# Mutations in a minibinder against a lipase domain-containing protein

The starting design is a 69-residue minibinder modelled against a lipase domain-containing protein from Heterotremata. All structures and binding outcomes here are computed, and none is measured.

Target sequence: MMDSSSSCTALLVAEPGSLVILVDYWDLVTISRPYMMANTRQIANTTAQFIDLLVEERGVRLSKIHVIGFSLGGRISGLVGDRVKSGTLGRITGLDASYPWLPPKTKDEFLDASDAALVVTLRTSTIGSYSPPGHIDFHANGGHIQPGCSTWYLPKTAEQVCSHYRAVWIMVEAVRHGNSAFPACRCDSRESFVHHSCTCETVNHFGLSPNTSAHGNFQFSTNAAPPYSQPLEHKK

Starting binder: MKKLSKNKFFFIIGSIEDSDKIDFDVDNIIIILIGKYDKSFISKLKKKKKVEVFNFDSPSEIKKKFKKI

A model of the two together, with the target as the first chain:
């Protein structure tokens, strides 16, 4: 589960005057597992209709809406973007977006680049590795296992869950500390990144203010414990 | 009704912890609960200052409850 209090506080400090909408659906995804696909559509339809009403009744601009979703919430965020009738959402951030037991039937049910004007993803575990690309795709430590989650006394499932939730804590740090927290190089693999085969001529930053013109896959490393951020190591 | 055309909105798609553990030290938070929730849980959330709470059990409820804002 997301730590809603930490995320809301960090966002409102970083973007004063913004509004934070917490969309909760615990009952629909924990108790009603056999109907989870229909429930994810209900959650997305309800959220999209609320957004359309904000546009219609309060003059809200879709370009100023940023939807952030973790795990299944990342998939739901894509469905919301697809269902907003008043136009295109400004931005979606998918935090280790996952489809654990409900494989999408079509590409329209995945979080993908068509779901908002800007779709940014962060990958931290194997649980989230099957999502199609957004516009800017960040891979923390290769995107499969996180440092500090792989210890001798933890079973593999705990390692995967620890790595999965790391996406939330990386996002909280990125919001709190700004663009300097998680600089990343354009690079198509972890191996190329750690062996310095990627030139790092194109740098992006995971967080609220990425370079929106620098699309593609971006790699970065983190510490094993908070603060997770570390600088890029390169000659400049 | 106040227009919000200049405001930035963040929608966080996820679950909320027990209402007794939620402590928001800031304004401008709206909670949308989708599905069936205990009335006591909703009441605890609504007693918190600085937070607006909406519960929608179906899409048809959205326009009715939205107008009450």
């Amino acid at each position: 589960m997301m730590d809603s209090s930490s995320s809301c506080t960090a966002l409102l400090v970083a973007e004063p005057g913004s509004l934070v909408i917490l969309v909760d659906y615990w009952d629909l995804v924990t108790i009603s597992r056999p109907y989870m696909m229909a429930n994810t559509r209900q959650i997305a339809n309800t959220t999209a209709q609320f957004i359309d009403l904000l546009v219609e009744e309060r003059g809200v601009r879709l370009s100023k809406i940023h939807v952030i979703g973790f795990s299944l919430g990342g998939r739901i965020s894509g469905l919301v973007g697809d269902r907003v009738k008043s136009g295109t959402l400004g931005r979606i951030t998918g935090l280790d977006a996952s489809y654990p037991w409900l494989p999408p039937k079509t590409k329209d049910e995945f979080l993908d680049a068509s779901d908002a004007a800007l779709v940014v993803t962060l990958r931290t575990s194997t649980i989230g590795s099957y999502s199609p690309p957004g516009h800017i795709d960040f891979h923390a430590n290769g995107g499969h296992i996180q440092p500090g989650c792989s210890t001798w006394y933890l079973p593999k499932t705990a390692e995967q869950v620890c790595s999965h939730y790391r996406a939330v804590w990386i996002m909280v740090e990125a919001v709190r500390h700004g663009n300097s927290a998680f600089p990343a190089c354009r690079c198509d693999s972890r191996e190329s990144f750690v062996h310095h085969s990627c030139t790092c001529e194109t740098v992006n930053h995971f967080g609220l203010s990425p370079n929106t013109s620098a699309h593609g896959n971006f790699q970065f490393s983190t510490n094993a414990a908070p603060p997770y951020s570390q600088p890029l190591e390169h000659k400049k | 009704m106040k227009k919000l055309s200049k405001n930035k909105f963040f929608f966080i798609i996820g679950s909320i912890e027990d209402s007794d553990k939620i402590d928001f030290d800031v304004d401008n938070i709206i909670i949308i609960l989708i599905g069936k929730y205990d009335k006591s849980f909703i009441s605890k959330l609504k007693k918190k200052k600085k937070v607006e709470v909406f519960n929608f059990d179906s899409p048809s409820e959205i326009k009715k409850k939205f107008k009450k804002i």

The binder's first strand lies between two target strands, forming backbone hydrogen bonds with L19–V23 on one side and K64–I68 on the other. Its second strand pairs with target V20–D24, while binder F56, I62 and F66 rest against the target helix around F50.

Each variant is built from and compared with the reference, the best design up to that point. All mutations are in the binder.

## L33F + F66Y

L33F + F66Y is predicted to be a loss for binding. F33 keeps the strand's contact with target D24, but Y66 gives up the helix contacts with target F50, L53, L54 and E57. A hydroxyl may suit that largely nonpolar surface poorly. The starting design remains the reference.

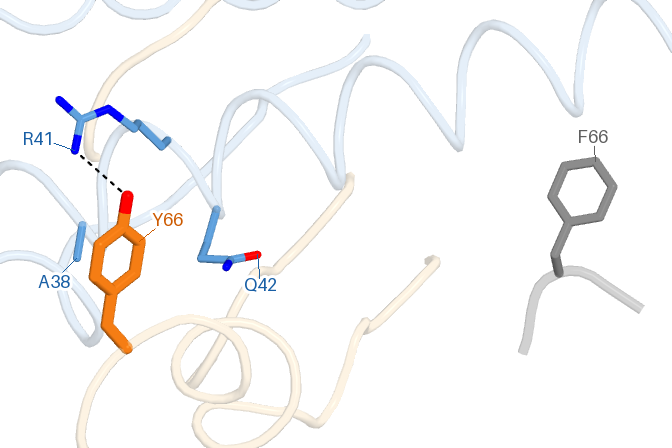
F66Y near target A38, R41 and Q42, with the old binder overlaid on the new pose, the old side chain gray, the new one orange and target residues blue. The close-ups each come from a single predicted structure, whose polar contacts are dashed; some don't hold up in repeat predictions, and the text doesn't count them.

## F10Y + G14Y + I69L

The F10Y + G14Y + I69L variant is predicted to engage the target more strongly than the reference. In the first strand, Y10 keeps its ring contacts and adds a hydrogen bond to target E15. Y14 fills space that glycine left empty, reaching target F70, L95 and V168 and hydrogen bonding to target S7. Residue 69 only grazes target R58 in either form. All three mutations carry forward.

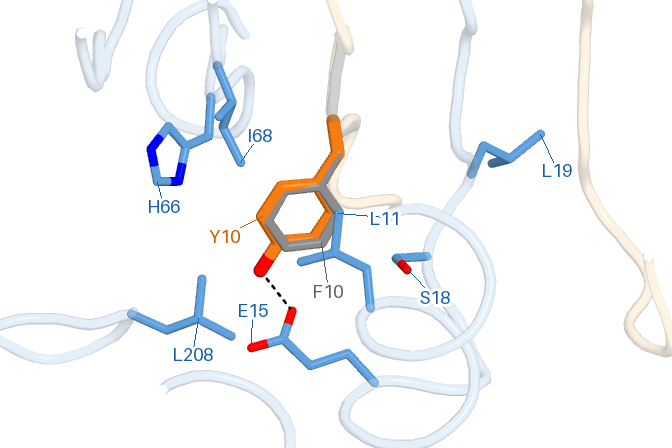
F10Y among target L11, E15, S18, L19, H66, I68 and L208.

## N28L + L69I

Introduced into the reference, N28L + L69I sharply impairs predicted binding. Loop residue N28 hydrogen bonds to the backbones of target S18 and V20, whereas leucine loses both bonds and makes only glancing contact. Position 69 stays peripheral, so the loop is the likelier cause. The reference stands.

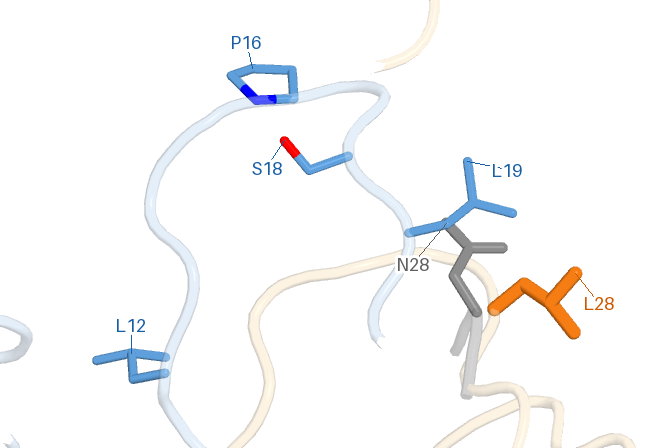
N28L beside target L12, P16, S18 and L19.

## K6I + L33S + F56M

K6I + L33S + F56M is a large predicted loss. I6 gains loop contacts with target S18 and L19, and M56 still meets target T46 and F50, but the small S33 nearly loses target D24. Reduced side-chain bulk on the second and third strands may outweigh the gain. None is kept.

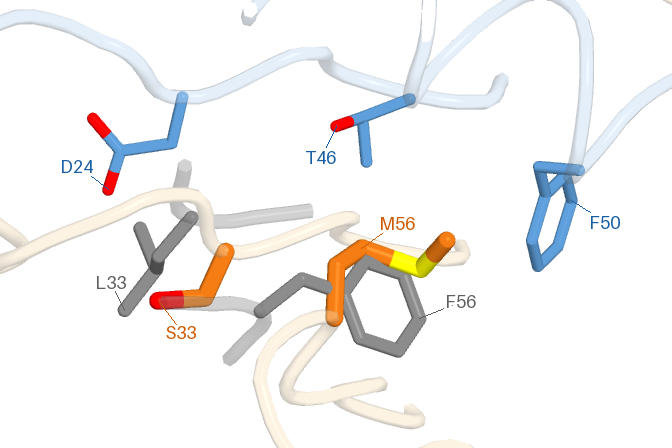
F56M and L33S with target D24, T46 and F50.

## N7Y + S15P

The N7Y + S15P variant is expected to bind more strongly than the reference. Y7 trades a hydrogen bond to the target G17 backbone for contact with target S18 alongside L19. Where serine made little contact, P15 meets target F70 and S71, and its ring may stiffen the loop after the first strand. This becomes the reference.

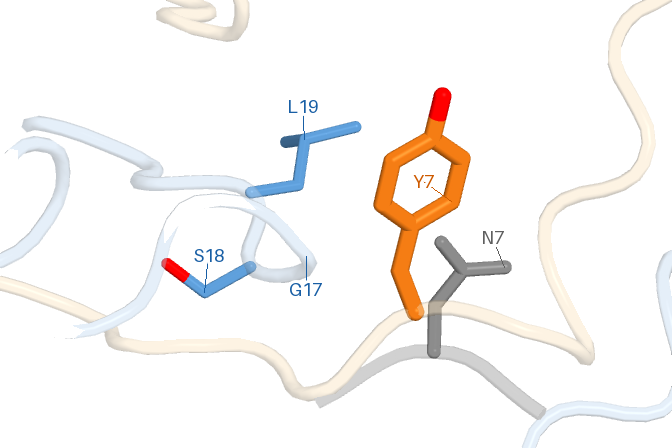
N7Y against target G17, S18 and L19.

## N28Q + D57F

N28Q + D57F weakens predicted binding. The longer Q28 keeps the backbone pairing with target V20 but loses the bond to target S18, suggesting that asparagine's reach matters in this reference. F57 gains a backbone bond to target Q42, with no packing for its ring. Both are discarded.

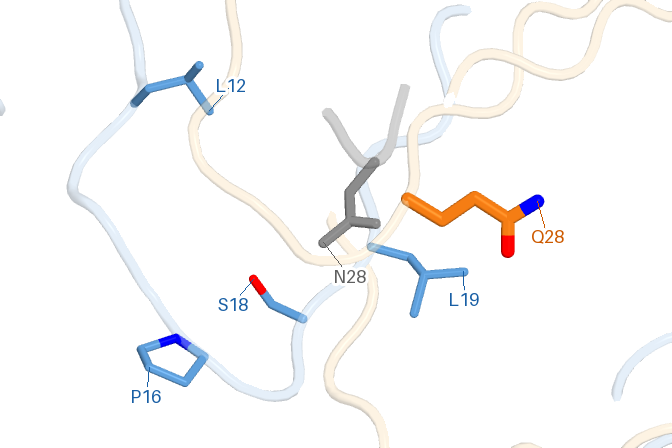
N28Q beside target L12, P16, S18 and L19.

## I16Y + S19I + I62V

I16Y + S19I + I62V is a predicted gain. Loop residue 16 moves from target W26 to a broader patch of C8, T9, L22 and D24, forming a backbone bond to D24. I19 replaces a hydrogen bond to target D24 with packing against it and L22, and helical V62 adds target F50. Greater surface burial plausibly helps, and all three join the reference.

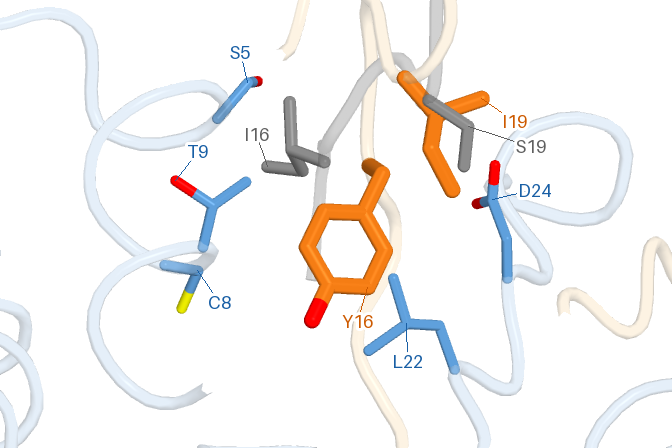
I16Y and S19I with target S5, C8, T9, L22 and D24, the old binder overlaid on the new pose.

## F9L + F24M + G35D

The F9L + F24M + G35D variant is predicted to bind less strongly than the reference. L9 keeps its strand pairing but loses target L54 and I65, and M24 largely gives up the phenylalanine's contacts with target L12 and L22. D35 reaches target L28, while its binder neighbours K36 and Y37 lose bonds to target D27. The cost cannot be assigned to one site, and the reference stands.

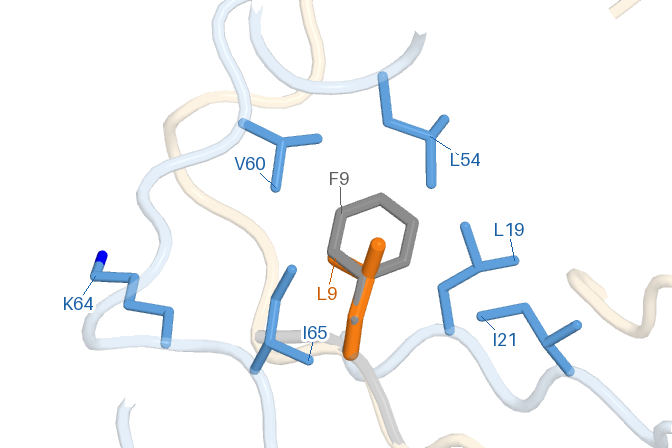
F9L among target L19, I21, L54, V60, K64 and I65.

## Y14L + L33N + F56H

Y14L + L33N + F56H greatly impairs modelled binding. L14 keeps target F70 but loses C8 and the backbone bond to V23. N33 withdraws from target D24, and the more polar H56 leaves target T46 and F50. Thinner packing on all three strands probably explains the result. None is retained.

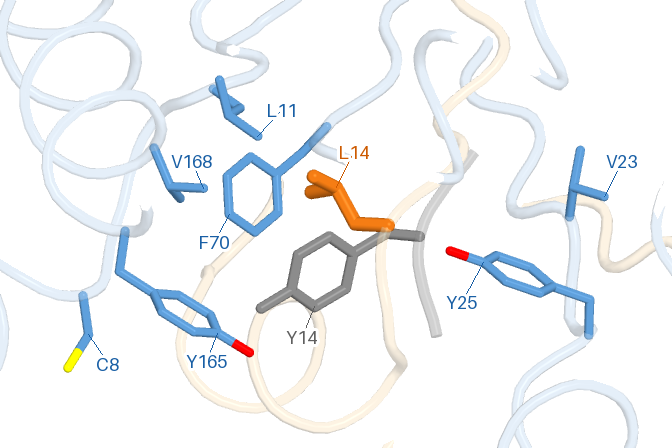
Y14L with target C8, L11, V23, Y25, F70, Y165 and V168.

## I13R + I32A + D57N + V62L

I13R + I32A + D57N + V62L is a large loss for predicted binding. I13 occupies a mostly nonpolar pocket lined by target V23, V67, G73 and I76. Arginine, costly to bury, leaves it for a salt bridge with target D24 and loses the backbone bond to target I68. A32 sheds target I21 and F50, N57 loses target Q42, and L62 shifts toward target L53. The reference is unchanged.

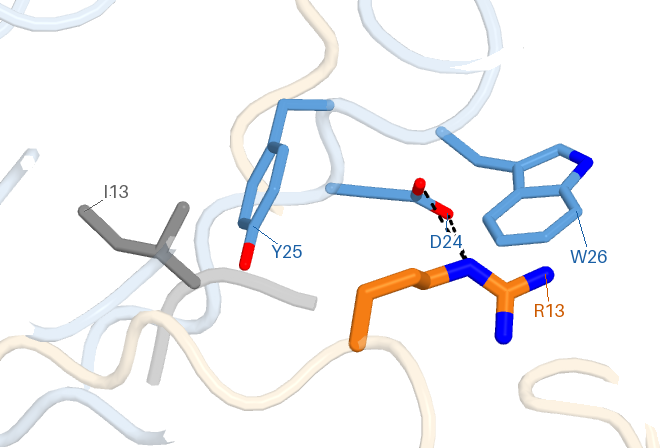
I13R with target D24, Y25 and W26, the old binder overlaid on the new pose.

## F11Y + I13Q + V26R + K36Y

The F11Y + I13Q + V26R + K36Y variant has weaker predicted binding than the reference. Y11 brings a hydroxyl into a hydrophobic pocket and loses target F50. Q13 hydrogen bonds to target T47 but loses Y25, V67 and I76. In the loops, R26 loses target A14 and Y36 keeps its backbone bond to target D27. Buried polarity is a plausible cost, and the variant is dropped.

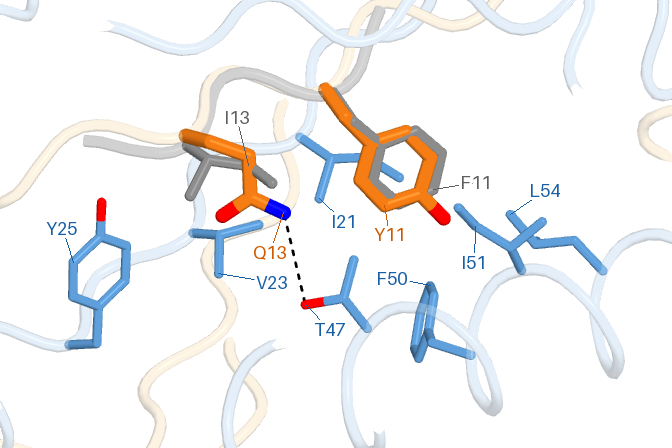
F11Y and I13Q among target I21, V23, Y25, T47, F50, I51 and L54.

## L4I + F9L + F41K + P59E

Placed in the reference, L4I + F9L + F41K + P59E boosts predicted binding. L9 again loses target L54, and this time I21, but loop residue I4 now covers L54 and L19, possibly compensating. On the binder's second helix, E59 adds hydrogen bonds to target N45 and Q49, which a proline side chain cannot make. Residue 41 stays off the interface. All four carry forward.

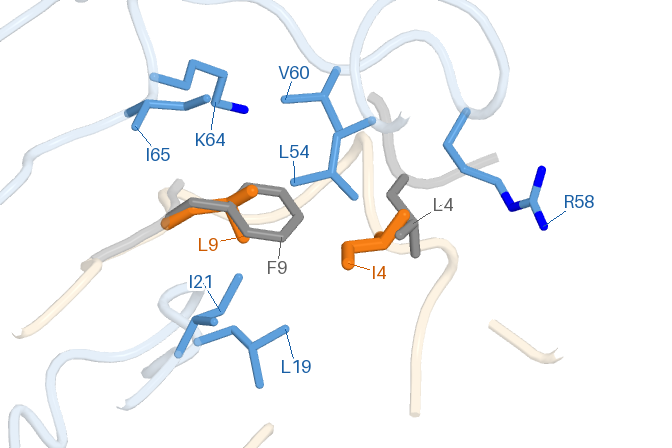
F9L and L4I with target L19, I21, L54, R58, V60, K64 and I65.

## L9R + Y14M + E17D + I34T

L9R + Y14M + E17D + I34T is a large predicted loss, and the pose shifts. R9 leaves target V60 and I65 for a salt bridge with E15, close to the like-charged target R91. M14 enters the pocket that binder I13 held, suggesting that the strand has slipped by one residue. D17 loosens from target W26, and T34 loses target V23, I43 and T46. The reference stands.

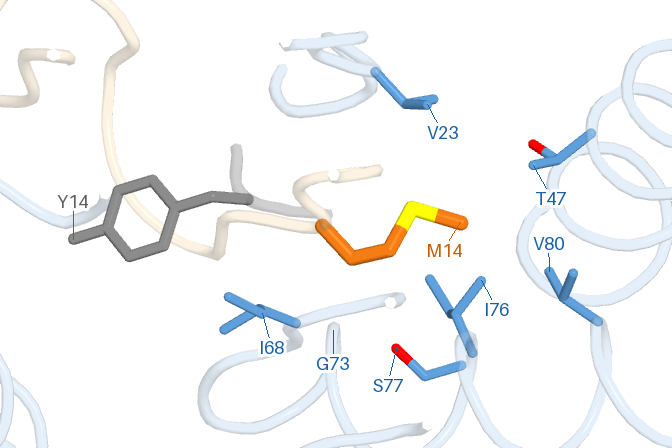
Y14M among target V23, T47, I68, G73, I76, S77 and V80.

## Y7M + I31L + F54D

The Y7M + I31L + F54D variant is expected to bind less strongly than the reference. M7 loses target G17, while L31 gains target L22. On the third strand, D54 abandons target F50, a ring that probably prefers a nonpolar partner to a carboxylate. None is kept.

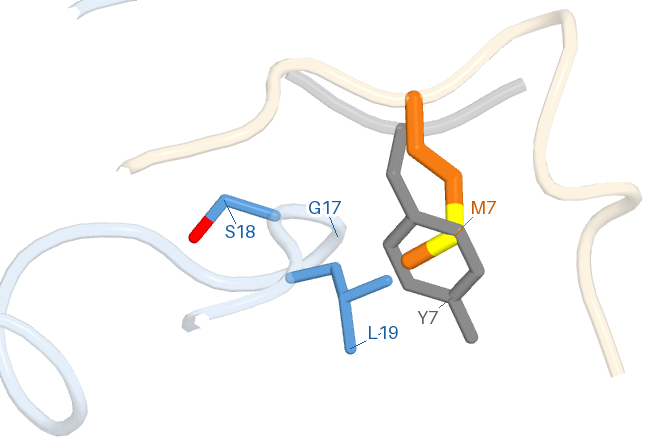
Y7M against target G17, S18 and L19.

## Y10F + Y16W + L69Q

Y10F + Y16W + L69Q leaves predicted binding about the same. F10 loses the hydrogen bond to target E15, and Q69 loses a backbone bond to target R58. W16 keeps target L22 and D24 and adds C8 and V23, which may offset those losses. The reference is retained.

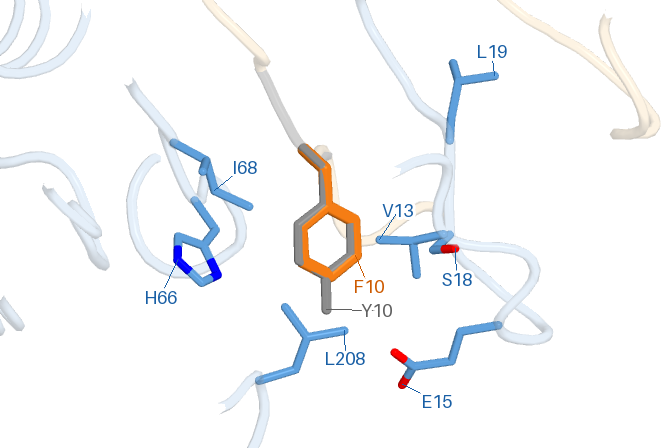
Y10F among target V13, E15, S18, L19, H66, I68 and L208.

## Y10F + Y16F + E17L + I32F

Y10F + Y16F + E17L + I32F is a predicted loss. F10 again lacks the bond to target E15. F16 moves to target W26, losing its backbone bond to D24, while L17 takes its place against target L22 and D24. F32 reaches the same partners as isoleucine, but binder F11 loses target F50. Loop rearrangement or crowding could be responsible, and the variant is dropped.

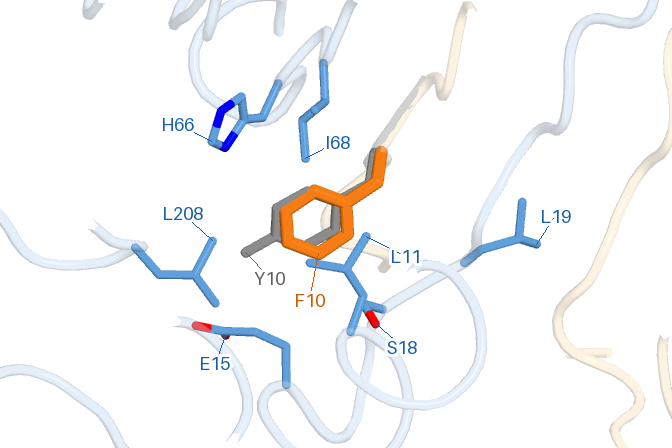
Y10F among target L11, E15, S18, L19, H66, I68 and L208.

## Y10F + Y37H

The Y10F + Y37H variant is predicted to bind about as strongly as the reference. F10 keeps its ring contacts without the bond to target E15. Loop residue H37 keeps target D27 but loses the hydrogen bonds to D24 and W26. Neither tyrosine hydroxyl therefore appears essential. The reference stays.

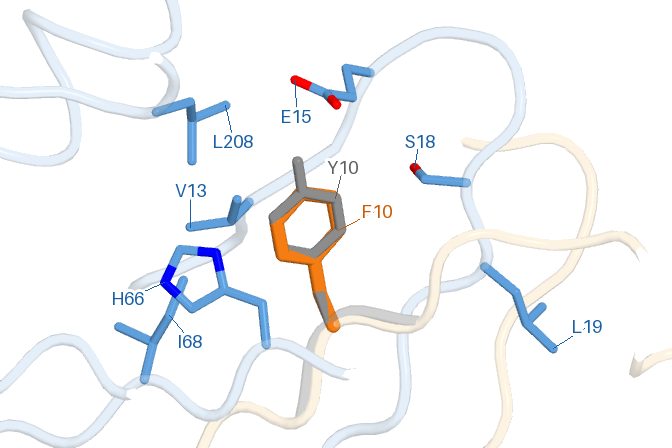
Y10F with target V13, E15, S18, L19, H66, I68 and L208.

## Y7I + L9F + Y10K + Y14E

Y7I + L9F + Y10K + Y14E impairs predicted binding. I7 largely loses target G17–L19, while F9 regains target I21 and L54. K10 forms a salt bridge with target E15 but gives up the ring's contacts with S18, H66 and L208. E14 keeps the tyrosine's partners, target V23 and F70. Lost aromatic surface may outweigh the salt bridge, and the reference stands.

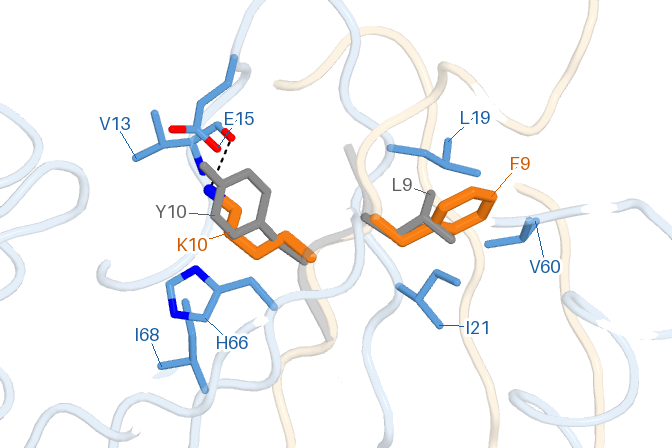
Y10K and L9F with target V13, E15, L19, I21, V60, H66 and I68.

## The resulting design

The best design carries L4I + N7Y + F9L + F10Y + G14Y + S15P + I16Y + S19I + F41K + P59E + I62V + I69L. It is predicted to bind far better than the start, with a confidently modelled interface.

Final binder: MKKISKYKLYFIIYPYEDIDKIDFDVDNIIIILIGKYDKSKISKLKKKKKVEVFNFDSESEVKKKFKKL

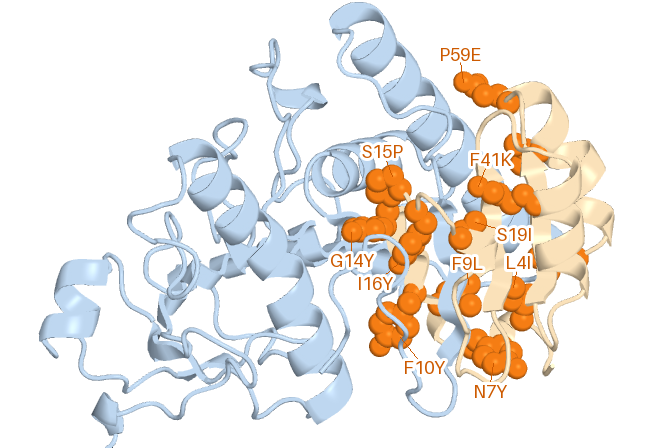
The final complex, with the target pale blue, the binder pale orange and side chains that differ from the start as orange spheres.

## What the predictions favor

Because mutations were made in groups, preferences at single positions are inferences. The predictions favor a first strand paired on both sides with target strands, supported by a second strand along target V20–D24. Hydrophobic side chains carry this core: leucine or phenylalanine at binder position 9, phenylalanine at 11, and isoleucine at 13, 32 and 34. Position 10 suits an aromatic ring, with or without a hydroxyl. Tyrosine is favored at 7 and 14, proline at 15, tyrosine or tryptophan at 16, and leucine at 33.

Around target F50, the predictions favor phenylalanine at binder positions 54, 56 and 66, with valine at 62. Polar groups fit at the rim, as with binder E59 beside target N45 and Q49. The changes to avoid are charged or polar residues in the hydrophobic pockets, smaller side chains at 32–34, and salt bridges gained at the expense of packing or strand register.